Interviewer: The target is a NUDIX hydrolase from Cytophagales.

Target sequence: MDSLESKIKSNYGEKLRVRVCGICITEEGLLMVHHTALGKQGSLWAPPGGGMEYGENAHEALKREFMEETHLHIEAVKFLFVHEYLDPPLHGIELFFEIKITGGKLKKGADPEMEADAQIITEVEFKSLSEIQQLPKAHLHYVIQNISSFDSLLSRTGYLRNK

Starting binder sequence: GLSPIQEKIMRQLMDLLDVASMGPPVIYRYLFKIAIALVRDDPDAFDDAIDDFLDYLEENNPNRYEAYSRVLNRYRERLERDRRQ

In silico complex, binder last:
């Protein structure tokens, strides 16, 4: 029987994580998830995505994460690139896919169960390129921090490493 | 295992860790230490880990200090109240 400490170390300690992330661009901009951890000062914007679970492939994980985060039905159009980050105890491999929306309706706004001092607020919205470029870099996922155009993001390929 | 209040706080800490994994790594490192202290049910280590994190934030990231201080001190208050019952 595994101890709870062992499970926390296994899930959040020094282990390799695989995440899937979706790049979805429409006329309204890039689909982004805003994580407001403990107020605006803990803000982070990132493409929708999350951890792959044992027993599901990358496309299954991506569809599950998009449904959970955005309420959208999606399909992967193509694989784009890998982003690795290593800063112990964090070590992650992120697989980025171009996504198209096939159905559903984006559910904007905060979770209605949010308390006044809620720990995490997760919101989903499209952001234009100019809006992204005006956000502080520290509030953006690394992959998004210095994009010059959406076309350049969709043309990105290969293996990117955050030092 | 953990009491019901400890389990609730642990879930909230895990949510914070998930978000922190995409942000500054030092935040994740401190939150991880707090979570480990909680699961070990070591109140002194838990308080120390929180104090260390809040000291770091006050000195190095005052913008985040207020939000984390409010939440983490509420965790301490809830756990202290639970232990006194």
């Amino acid at each position: 029987m595994d101890s709870l400490e062992s499970k926390i170390k296994s899930n959040y300690g020094e282990k390799l994580r695989v995440r899937v992330c979706g790049i979805c661009i429409t006329e309204e901009g890039l689909l982004m998830v805003h994580h407001t951890a403990l107020g605006k000062q803990g803000s982070l914007w990132a493409p929708p995505g999350g951890g792959m679970e044992y027993g599901e492939n990358a496309h299954e994980a991506l569809k599950r994460e998009f449904m959970e985060e955005t309420h959208l039905h999606i399909e992967a159009v193509k694989f784009l690139f890998v982003h690795e980050y290593l800063d112990p105890p964090l070590h992650g491999i992120e697989l980025f896919f171009e996504i198209k929306i096939t159905g559903g309706k984006l559910k904007k706004g905060a979770d209605p169960e949010m308390e006044a001092d809620a720990q995490i607020i997760t919101e989903v919205e499209f952001k234009s390129l100019s809006e992204i470029q005006q956000l502080p870099k520290a509030h953006l996922h690394y992959v998004i921090q210095n994009i010059s155009s959406f076309d350049s993001l969709l043309s990105r390929t290969g293996y990117l490493r955050n030092k | 295992g953990l009491s019901p209040i400890q389990e609730k706080i642990m879930r909230q800490l895990m949510d914070l860790l998930d978000v922190a994994s995409m942000g500054p790594p030092v935040i994740y490192r401190y939150l991880f230490k707090i979570a480990i202290a909680l699961v070990r049910d070591d109140p002194d280590a838990f308080d120390d880990a929180i104090d260390d994190f809040l000291d770091y934030l006050e000195e190095n990231n005052p913008n985040r200090y207020e939000a984390y201080s409010r939440v983490l001190n509420r965790y301490r208050e809830r756990l202290e109240r639970d232990r006194r019952q």

The structures and binding effects are all predictions, not measurements, and may be mistaken.

What does V19Y do in the binder's first helix?

Designer: It gives a large predicted gain. With valine, the binder has no reliably modelled position on the target, whereas Tyr19 settles against target Leu38, Ile120 and Ile121. The ring probably fills a hydrophobic patch that valine is too small to cover. This variant becomes the parent sequence.

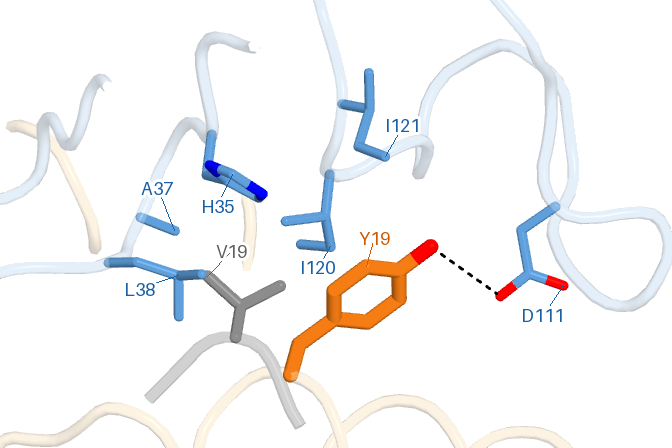
V19Y, with the old side chain gray, the new one orange, and target His35, Ala37, Leu38, Asp111, Ile120 and Ile121 blue. Only one of the repeated predictions is pictured each time, with dashes for its possible hydrogen bonds; the discussion ignores those that don't recur across predictions.

Interviewer: What about P25G, in helix 2?

Designer: Predicted affinity is about the same, so the parent sequence stays. Proline rests against target Asp87, while glycine makes a backbone hydrogen bond to it. One contact may substitute for the other.

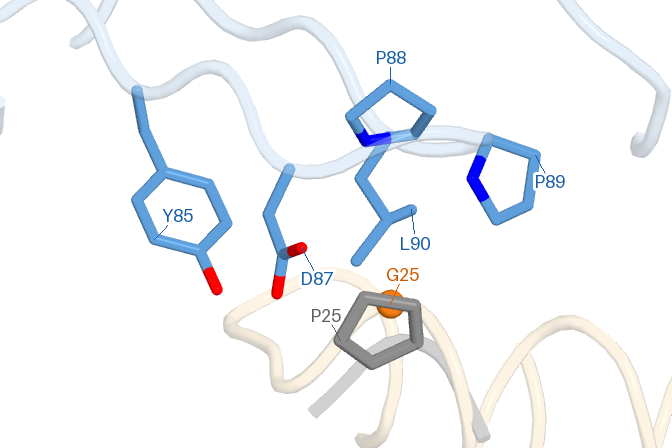
P25G beside target Asp87, Pro88, Pro89 and Leu90.

Interviewer: And Y28L, in the same helix?

Designer: That variant comes out far behind in the prediction. Binder Tyr28 lies against target Tyr12, Pro89 and Leu90, and hydrogen bonds to Arg17 and the Tyr12 backbone. Leucine retains only Leu90, and the binder shifts, losing contacts with target Glu113. The site seems to need tyrosine's broad ring, its polar hydroxyl or both, so Tyr28 stays.

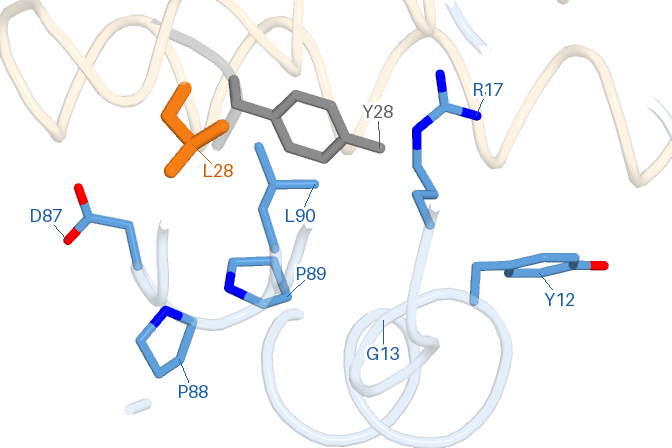
Y28L among target Tyr12, Arg17, Pro89 and Leu90.

Interviewer: How does R78N fare in helix 4?

Designer: It is predicted to bind more weakly and is dropped. Arginine forms a salt bridge with target Glu115, while the short, neutral asparagine finds no lasting partner. Other binder residues also lose contacts with target Ala37, Glu113 and Met114, so the bridge alone may not explain the loss.

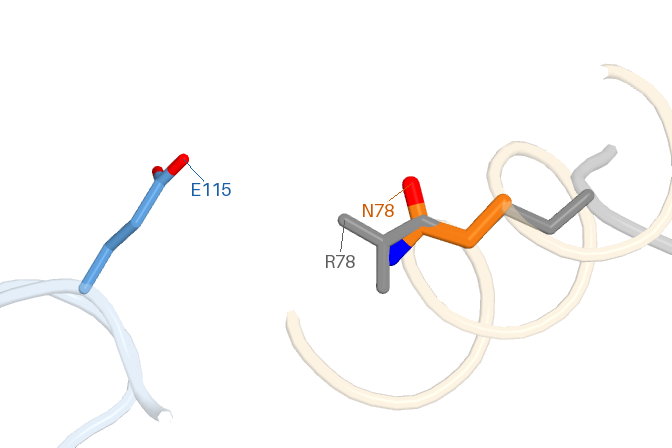
R78N with target Glu115.

Interviewer: What happens with G23M, in the loop after helix 1?

Designer: Predicted affinity decreases, so glycine stays. It only grazes target Gly39, Tyr85 and Leu90. Methionine reaches target Leu38, but the binder moves, and its Arg11 and Gln12 lose interactions with target Glu113. This turn probably needs glycine's small size or backbone freedom.

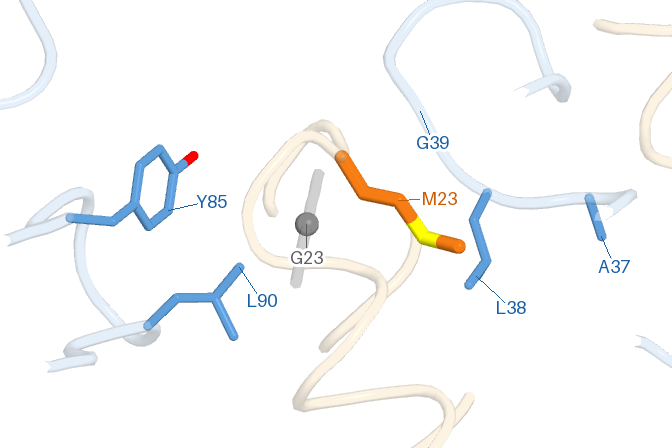
G23M near target Leu38, Gly39, Tyr85 and Leu90.

Interviewer: D15R reverses a charge in helix 1. What follows?

Designer: Predicted affinity increases. Aspartate sits close to target Asp111, where like charges presumably repel. Arginine forms a salt bridge with that residue and lies along target Glu113 and Met114, apparently turning repulsion into attraction. The mutation joins V19Y in the parent sequence.

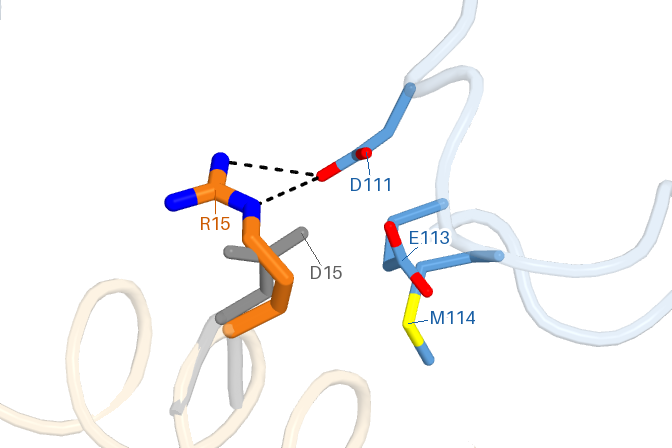
D15R with target Asp111, Glu113 and Met114.

Interviewer: What does A67Y do in helix 4?

Designer: This variant is predicted to bind much more tightly and becomes the parent sequence. Alanine scarcely reaches target Ala37. Tyrosine spans target Thr36, Ala37, Ala118 and Ile120, and hydrogen bonds to the Ala118 backbone. The gain likely comes from filling unused space between those stretches of the target.

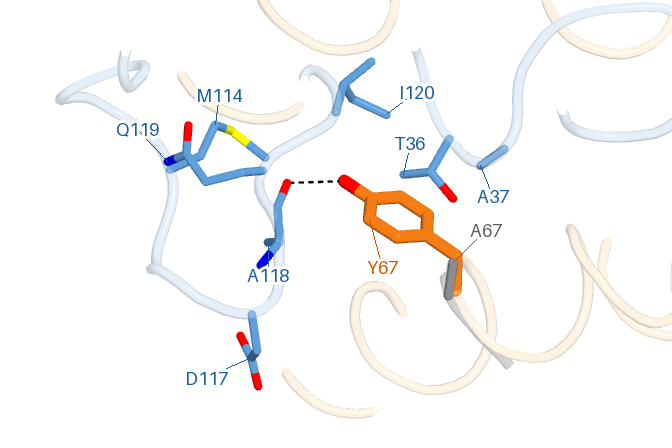
A67Y among target Thr36, Ala37, Ala118 and Ile120.

Interviewer: How does P25G behave in this parent sequence?

Designer: Again the prediction is about level, and proline is retained. Its contacts with target Asp87 and Leu90 give way to glycine's backbone hydrogen bond with Asp87. The proline ring appears dispensable in both backgrounds.

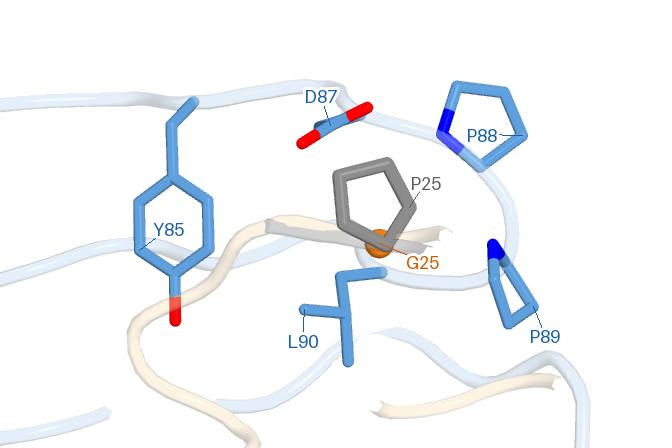
P25G with target Tyr85, Asp87 and Leu90.

Interviewer: And I36R, farther along helix 2?

Designer: There is no clear predicted gain or loss, so it is not carried forward. Isoleucine leans on Ile8 and Lys9 of a target helix, while arginine just brushes target Glu5. Binder Val39 picks up contact with target Ile8, which may compensate.

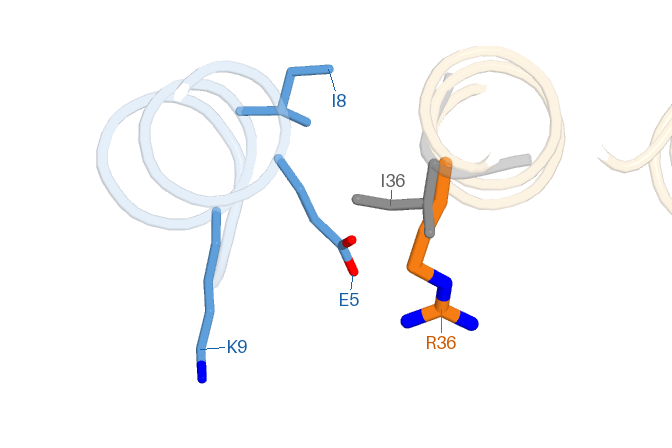
I36R beside target Glu5, Ile8 and Lys9.

Interviewer: Y68F removes a hydroxyl in helix 4. What is the effect?

Designer: Predicted affinity hardly moves, and the parent sequence keeps tyrosine. Either ring sits against target Ala37, suggesting that the hydroxyl adds little here.

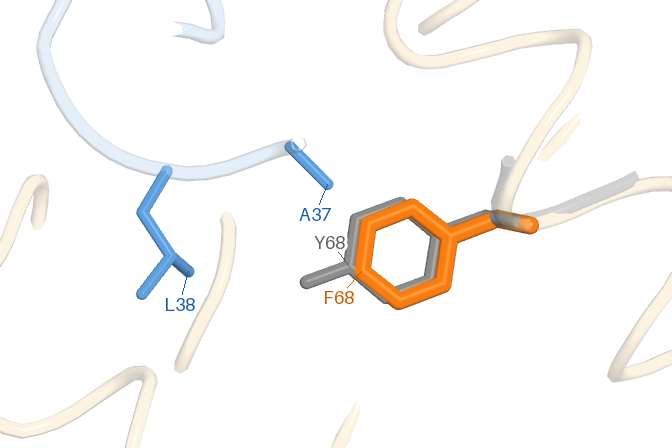
Y68F beside target Ala37 and Leu38.

Interviewer: What about R74N, also in helix 4?

Designer: It comes out roughly even in the prediction, so arginine remains. Binder Arg74 forms salt bridges with target Glu115 and Asp117, while asparagine makes no persistent contact. The bridges from binder Arg70 and Arg78 vanish too, although binder Lys8 gains one with target Glu115. The contacts do not fully explain why this is tolerated when R78N is not.

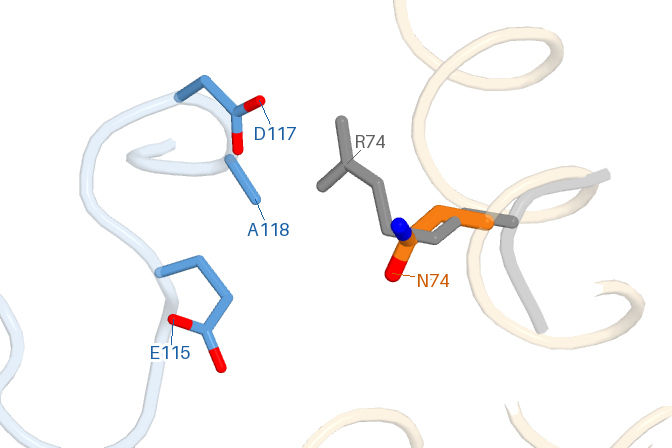
R74N with target Glu115, Asp117 and Ala118.

Interviewer: How does R64A fare, near the start of that helix?

Designer: It comes out ahead in the prediction and enters the parent sequence. Arginine touches target Ala37 and Gly42 and hydrogen bonds to the backbone of Gly39 and Lys40. Alanine keeps only the Ala37 contact, so its own interactions do not explain the gain. A smaller residue may let that target loop settle more comfortably, and binder Pro24 does now meet target Lys40.

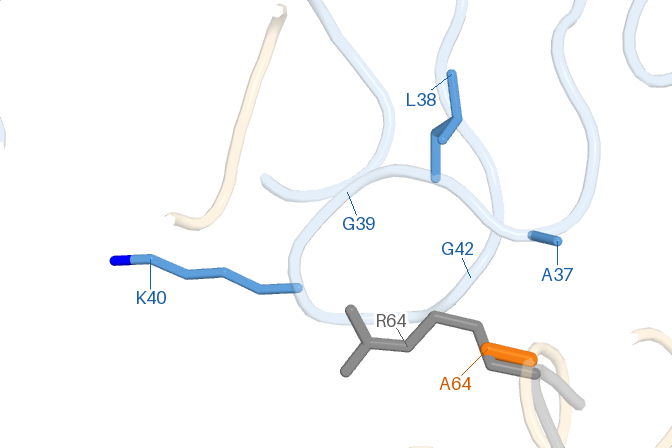
R64A near target Ala37, Gly39, Lys40 and Gly42.

Interviewer: Back in helix 2, what does P25H do?

Designer: Predicted binding is essentially unchanged, and so proline stays. Histidine preserves the contact with target Asp87 and adds a backbone hydrogen bond to it, while binder Ser21 and Tyr28 lose packing against target Arg17. Together with glycine, it suggests a permissive position.

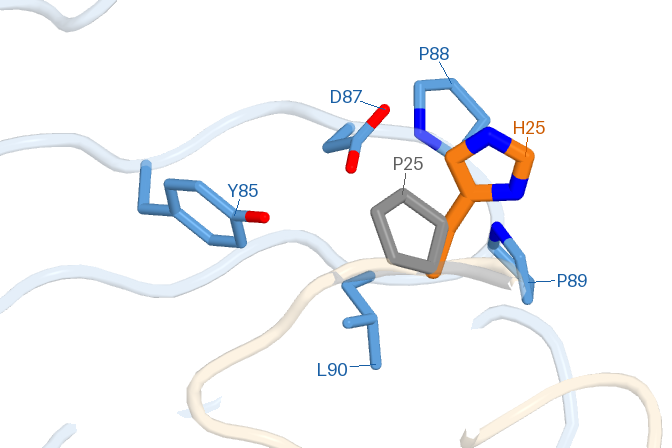
P25H beside target Asp87, Pro88, Pro89 and Leu90.

Interviewer: And S21Y, in helix 1?

Designer: The variant roughly ties with the parent sequence in the prediction and is not kept. Serine touches target Arg17. Tyrosine also reaches target Leu90 and His91 and hydrogen bonds to the backbone of Lys15 and His91. However, binder Tyr19 loses packing with target Leu38, as does binder Tyr28 with target Arg17, possibly cancelling the benefit.

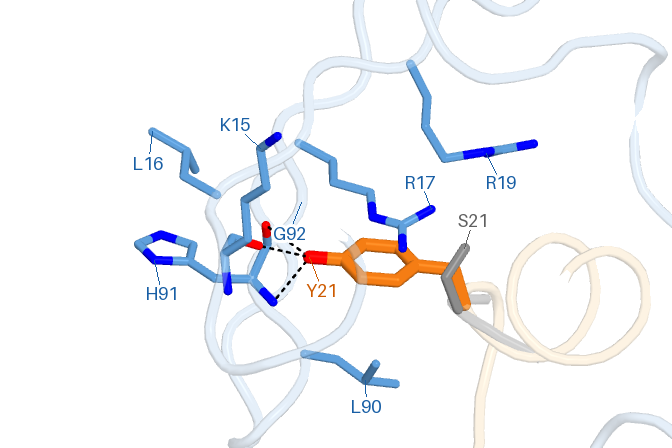
S21Y among target Lys15, Arg17, Leu90 and His91.

Interviewer: What happens next door with M22L?

Designer: Predicted affinity holds about steady, and methionine is retained. Both side chains rest against target Arg19, His35 and Leu44. Leucine adds target Leu38 while binder Tyr19 loses it, which looks like an even trade.

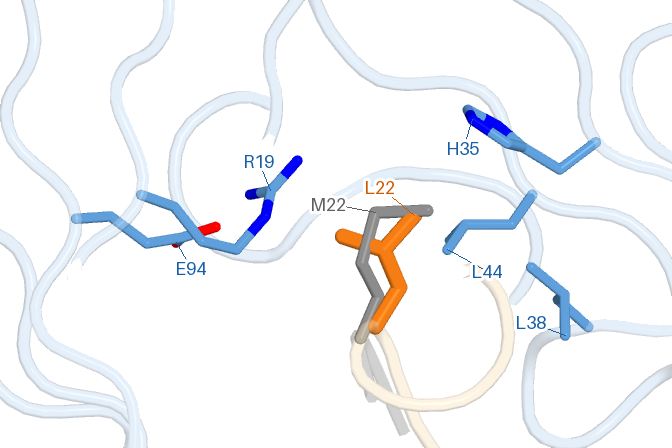
M22L with target Arg19, His35, Leu38 and Leu44.

Interviewer: What about a polar residue there, M22Q?

Designer: That also makes little predicted difference, leaving the parent sequence as it is. Glutamine keeps the contacts with target Arg19 and Leu44 but not His35. A side chain of roughly this size seems sufficient, whether or not it is hydrophobic.

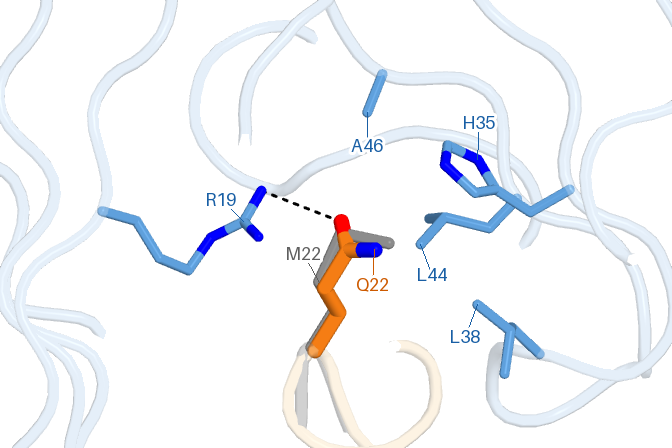
M22Q with target Arg19, His35, Leu44 and Ala46.

Interviewer: Which variant is best overall?

Designer: The one combining D15R, V19Y, R64A and A67Y, which is predicted to bind far more tightly than the starting binder.

Its sequence is: GLSPIQEKIMRQLMRLLDYASMGPPVIYRYLFKIAIALVRDDPDAFDDAIDDFLDYLEENNPNAYEYYSRVLNRYRERLERDRRQ

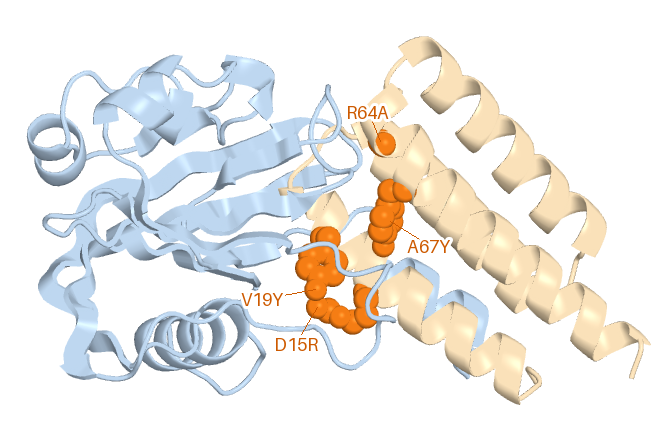
The whole final complex, with the target pale blue, the binder pale orange and the side chains that differ from the start as orange spheres.

Interviewer: So what does this target want from a binder?

Designer: Above all, the predictions favor tyrosines at binder positions 19, 28 and 67, each combining broad packing with hydrogen bonding. In the final model, Tyr19 covers target Leu38, Ile120 and Ile121 and bonds to Asp111. Tyr28 fits among target Tyr12, Arg17, Pro89 and Leu90, and Tyr67 lies between target Ala37 and Ala118.

They also favor positive charge facing the target's acidic loop from Asp111 to Asp117, particularly arginine at binder positions 15 and 78. Small residues suit the target loop around Ala37 and Gly39, with glycine at binder position 23 and alanine at 64. Binder positions 21, 22, 25, 36, 68 and 74 tolerate the mutations tried, and extra contacts there need not raise predicted affinity.

The predictions argue against a negative charge beside target Asp111, smaller aliphatic residues in place of the key tyrosines, and long side chains at binder positions 23 and 64.